# Designing a minibinder against a limonene-1,2-epoxide hydrolase domain

A tyrosine, offering both an aromatic ring and a hydrogen-bonding hydroxyl, marked the site on this target, a limonene-1,2-epoxide hydrolase domain-containing protein from Actinomycetes.

Target sequence: MSHITIVENFFKRWSVSYDELTASFTDTFTAETPWLAAPVVPETHGPAEAIALLEQFRAGYNLATIQVHIKRIGQTGDVVWTERVDDVKDADGNLVVSIPVAGVLTLNDDGKITSYRDYCDLQELQAKAAA

Starting binder, 94 residues: SRAEKVEKILDKAEKLAENLPEEDRKLAEEAFKELRELYKRMVEKTGGKLSKEELLREFKEKVEEFMKEKGVDSSFPHFKAQIKHFFFTLNVFV

That tyrosine, Tyr61, formed a hydrophobic patch with the target's Trp35, Leu36 and Phe57. The binder's fourth helix lay across it and extended to target Ala52, Leu53 and Glu49. Its third helix met the target loop from Pro39 to Val41, and its first rested on target Ala59 and Gly60. All structures and binding outcomes here were computed, and none was measured.

## 1. Binder positions 81 and 82

With glutamate in place of Ala81 and asparagine in place of Gln82, predicted binding was far weaker than for the starting design, which remained the baseline. Ala81 had sat against target Ala52 and Leu53, and Gln82 against target Gln56. The mutant could not be placed reliably. An acid may have suited the small nonpolar contact poorly, though the mutations were not separated.

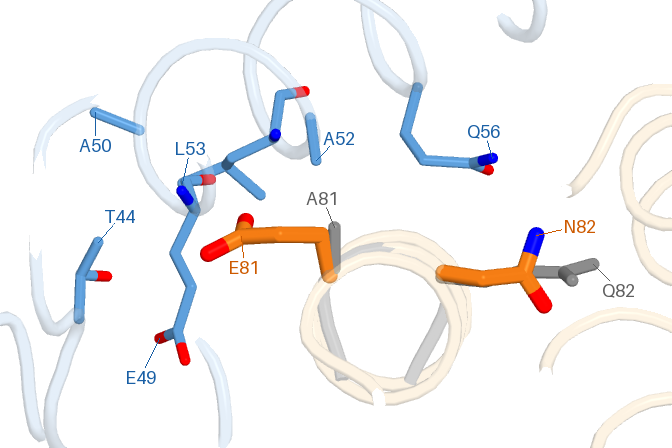
Glutamate in place of Ala81 and asparagine in place of Gln82, laid onto the earlier pose, with old side chains gray, new ones orange and target residues, including Glu49, Ala52, Leu53 and Gln56, blue. Throughout, dashed lines are the polar contacts of just the one model drawn; the text follows the consensus of the predictions, so the two can differ.

## 2. Binder positions 82 and 85

Arginine in place of Gln82 and tyrosine in place of His85 made predicted binding much weaker. His85 had lain against target Gln56, Phe57 and Tyr61. No dependable complex emerged, so poor accommodation of the long arginine or the tyrosine hydroxyl remained a guess.

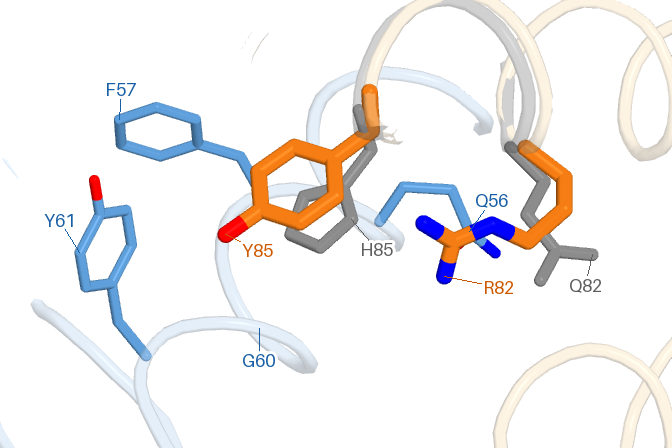
Arginine in place of Gln82 and tyrosine in place of His85, with target Gln56, Phe57, Gly60 and Tyr61.

## 3. Binder positions 52 and 85

Glutamate in place of Lys52 and asparagine in place of His85 gave far weaker predicted binding. Lys52, on the third helix, had only grazed target Gln126, whereas His85 was central. Losing a ring beside target Phe57 and Tyr61 seemed the likelier cause, but the mutant's placement was too uncertain to tell.

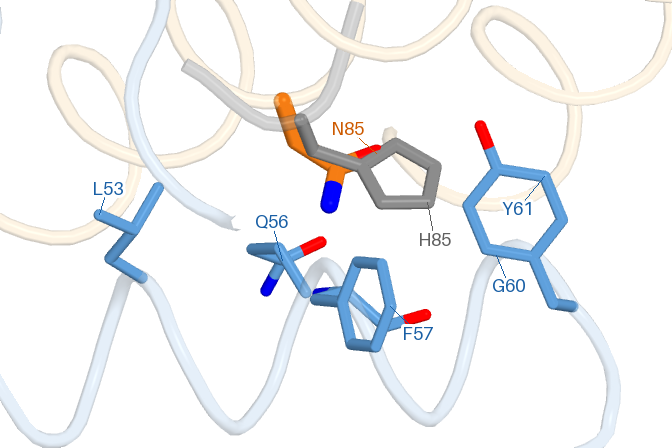
Asparagine in place of His85, with target Leu53, Gln56, Phe57 and Tyr61.

## 4. Binder positions 84 and 89

With valine in place of Lys84 and asparagine in place of Thr89, predicted binding was far stronger, and this mutant became the baseline. Lys84 had lain among target Leu36, Val41 and Leu53 while hydrogen-bonding to the Glu43 backbone. Valine kept only the Val41 and Leu53 contacts, and Asn89 preserved threonine's hydrogen bond to target Tyr61. Removing a charge from hydrophobic surroundings plausibly helped, although either mutation could have contributed.

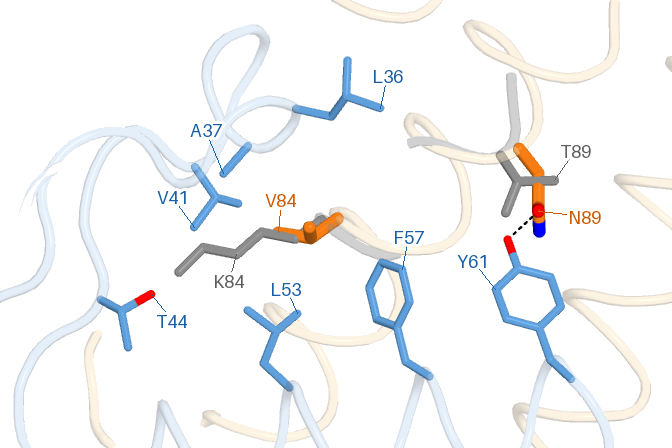
Valine in place of Lys84 and asparagine in place of Thr89, with target Leu36, Val41, Leu53 and Tyr61.

## 5. Binder positions 60 and 81

Phenylalanine in place of Lys60 and leucine in place of Ala81 left predicted binding much weaker. Lys60 had touched target Val40, and Ala81 target Ala52 and Leu53. Extra bulk might have held the helices apart, but there was no reliable model to confirm it.

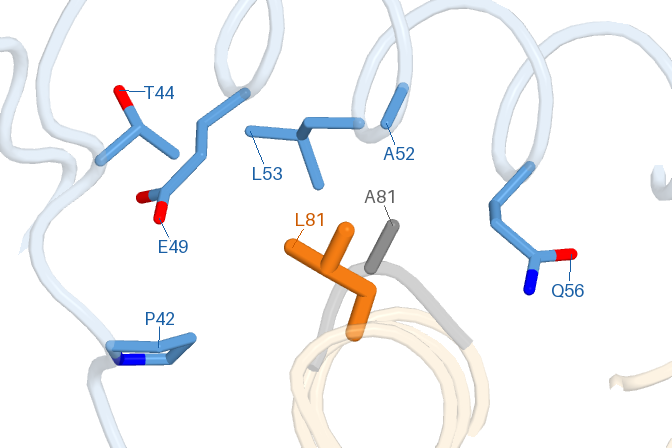
Leucine in place of Ala81, with target Glu49, Ala52, Leu53 and Gln56.

## 6. Binder positions 60 and 80

For tyrosine in place of Lys60 and glutamate in place of Lys80, predicted binding was far weaker. Lys80 had formed a salt bridge with target Glu49, so reversing its charge probably introduced repulsion. An aromatic ring beside target Val40, shared with the previous mutant, was another suspect. The binder found no convincing position.

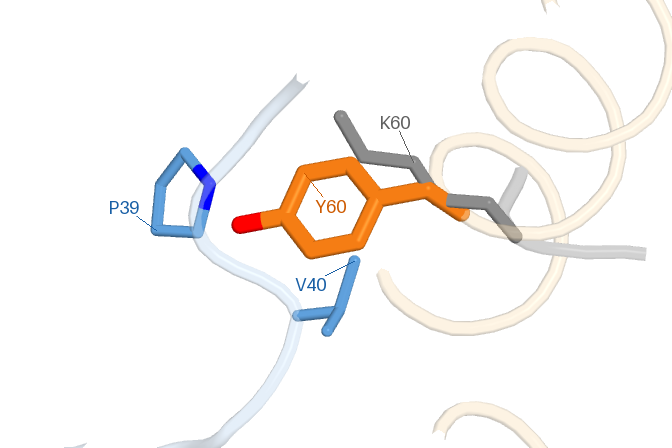
Tyrosine in place of Lys60, with target Pro39 and Val40.

## 7. Binder positions 82 and 85

Asparagine in place of Gln82 and phenylalanine in place of His85 made predicted binding stronger, and both were carried forward. Asn82 added a hydrogen bond to target Gln56. Phe85 kept histidine's contacts with target Gln56, Phe57 and Tyr61 and also reached Gly60. Elsewhere, binder Asn91 gained a hydrogen bond to the target's Ala38 backbone, and loop packing shifted toward target Pro39 and Pro42.

A wholly nonpolar ring may have suited this patch better than histidine or tyrosine. Since Asn82 was tolerated here, suspicion in the first mutant fell more heavily on Glu81.

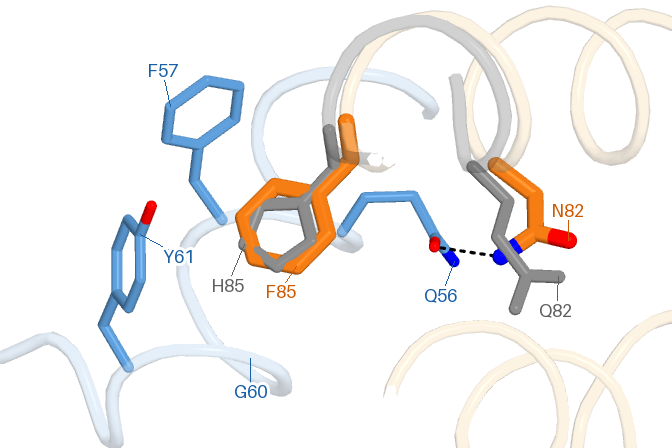
Asparagine in place of Gln82 and phenylalanine in place of His85, with target Gln56, Phe57, Gly60 and Tyr61.

## 8. Binder positions 91 and 93

With tryptophan in place of both Asn91 and Phe93, predicted binding was weaker. Trp91 met target Trp35 and Leu122 but gave up the hydrogen bond to Ala38. Trp93 traded packing against target Tyr61 for a hydrogen bond to it, and reached Val96, Val97 and Ala129. The added contacts apparently did not repay what was displaced.

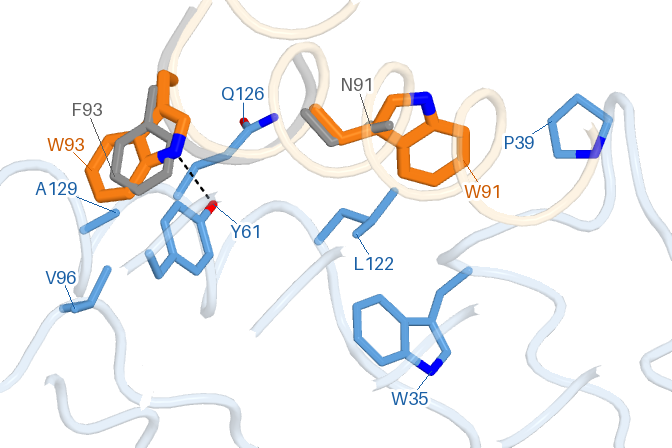
Tryptophan in place of Asn91 and Phe93, with target Trp35, Tyr61, Val96, Leu122 and Ala129.

## 9. Binder positions 74 and 78

Glutamine in place of Ser74 and valine in place of His78 left predicted binding essentially unchanged, so the baseline stood. Position 74, in a loop, lost its faint contact with target Glu49. His78 had rested on target Ala52, while valine only brushed Ala52 and Gln56. New contacts from binder Phe76 to target Pro42, Thr44 and Glu49 may have offset losses along the fourth helix.

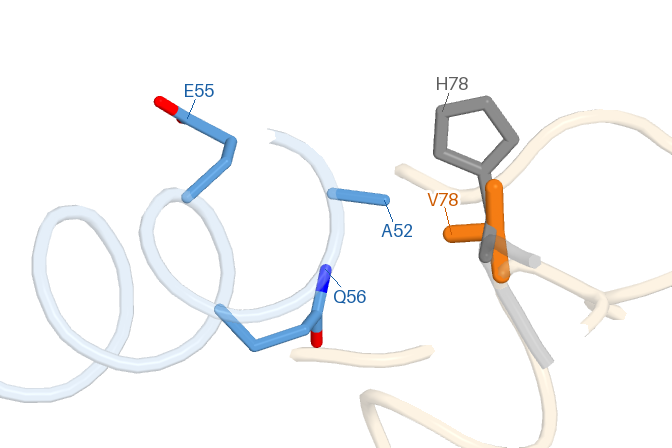
Valine in place of His78, with target Ala52, Glu55 and Gln56.

## 10. Binder positions 16 and 81

Serine in place of Leu16 and glutamate in place of Ala81 gave weaker predicted binding. Serine exchanged leucine's packing against target Ala59 and Gly60 for hydrogen bonds to Gln56. Glu81 still touched target Ala52 and Leu53, but brought its charge close to Glu49. Repulsion and lost hydrophobic cover were both plausible costs.

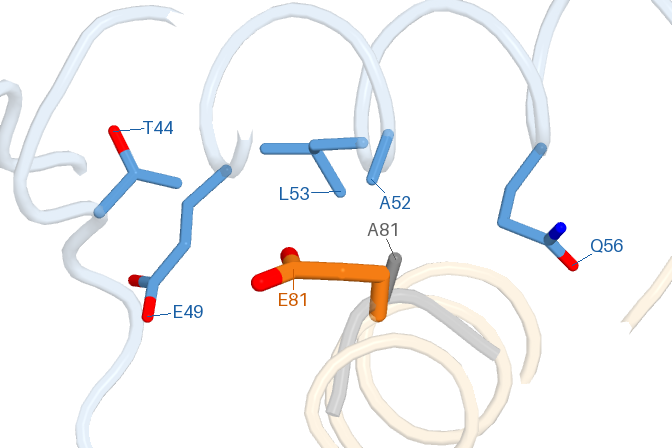
Glutamate in place of Ala81, with target Glu49, Ala52, Leu53 and Gln56.

## 11. Binder positions 16 and 74

With phenylalanine in place of Leu16 and threonine in place of Ser74, predicted binding was much weaker. Phe16 met the same target residues as leucine, Ala59 and Gly60, and Thr74 still skimmed target Glu49. Packing on the target loop moved from Pro39 and Pro42 toward Val40 and Val41, but the contacts did not explain so large a loss.

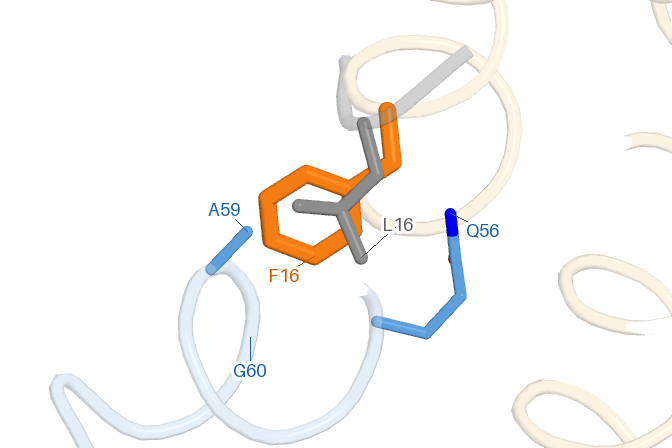
Phenylalanine in place of Leu16, with target Gln56, Ala59 and Gly60.

## 12. Binder positions 77 and 85

Lysine in place of Pro77 and isoleucine in place of Phe85 made predicted binding weaker. Lysine extended proline's contact with target Glu49 to Ala48 and Ala52. Isoleucine kept target Gln56 and Phe57 and picked up Leu53, but lost Gly60 and Tyr61, suggesting that the ring's reach mattered.

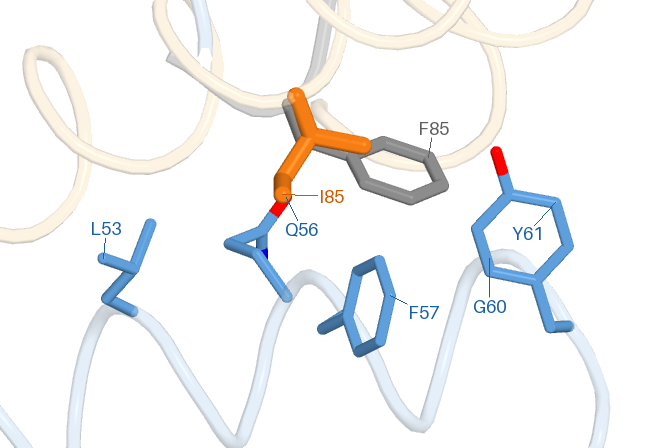
Isoleucine in place of Phe85, with target Leu53, Gln56, Phe57, Gly60 and Tyr61.

## 13. Binder positions 64 and 77

Leucine in place of Glu64 and lysine in place of Pro77 gave stronger predicted binding and a new baseline. Glu64 had made no lasting contact, and leucine only grazed target Pro39 and Val40. Lys77 again lay along target Ala48, Glu49 and Ala52, where its positive charge may have complemented the acid. Binder Lys60 moved from target Pro39 to Ala37 and hydrogen-bonded to the Ala38 backbone. Neither mutation was isolated, but the result pointed to Ile85 as the previous mutant's liability.

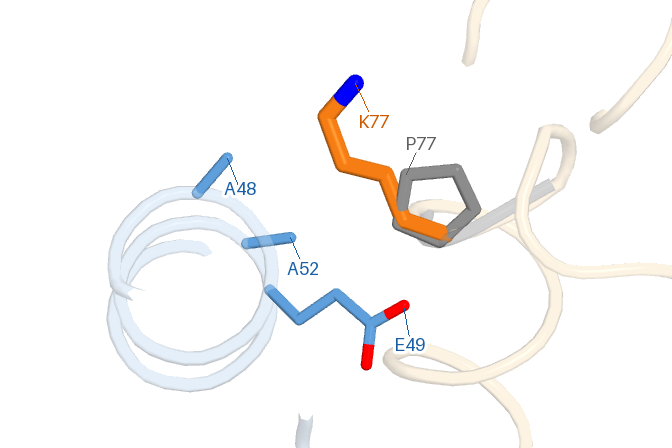
Lysine in place of Pro77, with target Ala48, Glu49 and Ala52.

## 14. Binder positions 88 and 93

For tyrosine in place of Phe88 and glutamine in place of Phe93, predicted binding was weaker. Phe88 had nestled among target Trp35, Leu36, Phe57, Tyr61, Val97 and Ile99, and tyrosine kept all but Val97. Gln93 scarcely reached target Tyr61, which Phe93 had covered. Both mutations added polarity where the surface seemed to prefer hydrocarbon.

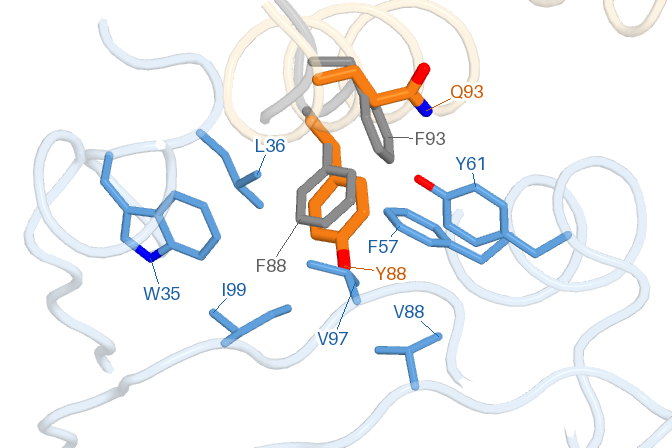
Tyrosine in place of Phe88 and glutamine in place of Phe93, with target Trp35, Leu36, Phe57, Tyr61, Val97 and Ile99.

## 15. Binder positions 73 and 80

With threonine in place of Asp73 and arginine in place of Lys80, predicted binding stayed about level, and neither was kept. Loop position 73 had no consistent target contact before or after. Arginine lost lysine's packing against target Val41 but preserved the salt bridge to Glu49, suggesting that either base could serve.

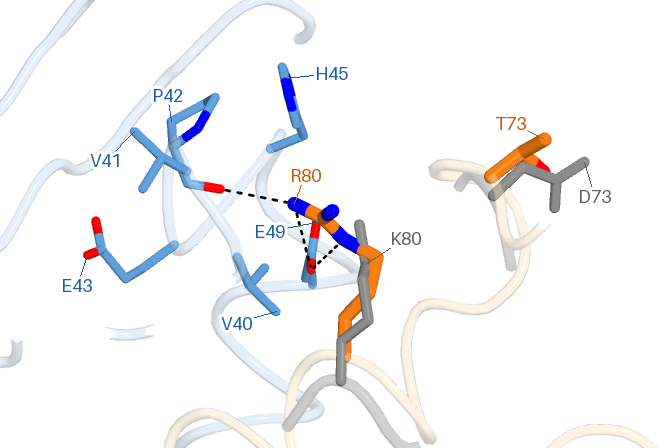
Threonine in place of Asp73 and arginine in place of Lys80, with target Val41, Pro42, Glu43 and Glu49.

## 16. Binder positions 16 and 85

Serine in place of Leu16 and methionine in place of Phe85 made predicted binding far weaker. Ser16 lost target Ala59 and Gly60, instead hydrogen-bonding through its backbone to Gln56. Met85, like isoleucine, touched target Leu53, Gln56 and Phe57 but missed Gly60 and Tyr61. Withdrawing both side chains from around target Gly60 may have compounded the cost.

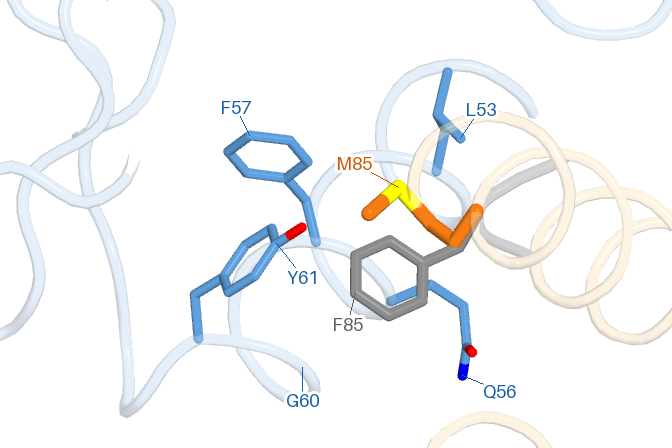
Methionine in place of Phe85, with target Leu53, Gln56, Phe57, Gly60 and Tyr61.

## The final design

Mutant 13 was the best overall, with a confidently modelled interface and far stronger predicted binding than the start. It carried leucine in place of Glu64, lysine in place of Pro77, asparagine in place of Gln82, valine in place of Lys84, phenylalanine in place of His85 and asparagine in place of Thr89.

Final sequence: SRAEKVEKILDKAEKLAENLPEEDRKLAEEAFKELRELYKRMVEKTGGKLSKEELLREFKEKVLEFMKEKGVDSSFKHFKANIVFFFFNLNVFV

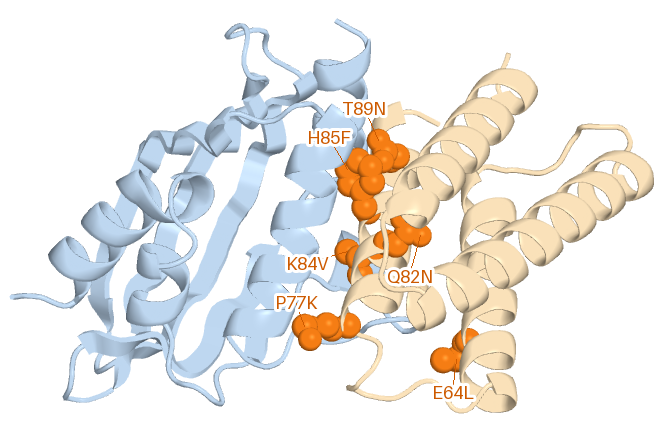
The whole final complex, with the target pale blue, the binder pale orange and side chains that differ from the start as orange spheres.

## What this target wants from a binder

Because mutations came in pairs, preferences at single positions remained inferences. The predictions favored a hydrophobic core on the binder's fourth helix: Val84 against target Leu36, Val41 and Leu53, and phenylalanines at 85, 88 and 93 around target Tyr61. Small polar side chains bordered it, with Asn82 hydrogen-bonding to target Gln56, Asn89 to target Tyr61 and Asn91 to the target backbone, finally at Trp35 and Leu36.

Near target Glu49, the predictions favored lysine at binder position 77, lysine or arginine at 80 and a small alanine at 81. They also favored keeping binder Leu16 over target Ala59 and Gly60, and binder Lys60 beside the target's Ala38 backbone.

The binder mutations to avoid were those that accompanied weaker predicted binding: acids at 80 or 81, leucine at 81, aromatics at 60, serine or phenylalanine at 16, tryptophans at 91 and 93, added polarity at 88 and 93, and tyrosine or a side chain without a ring at 85.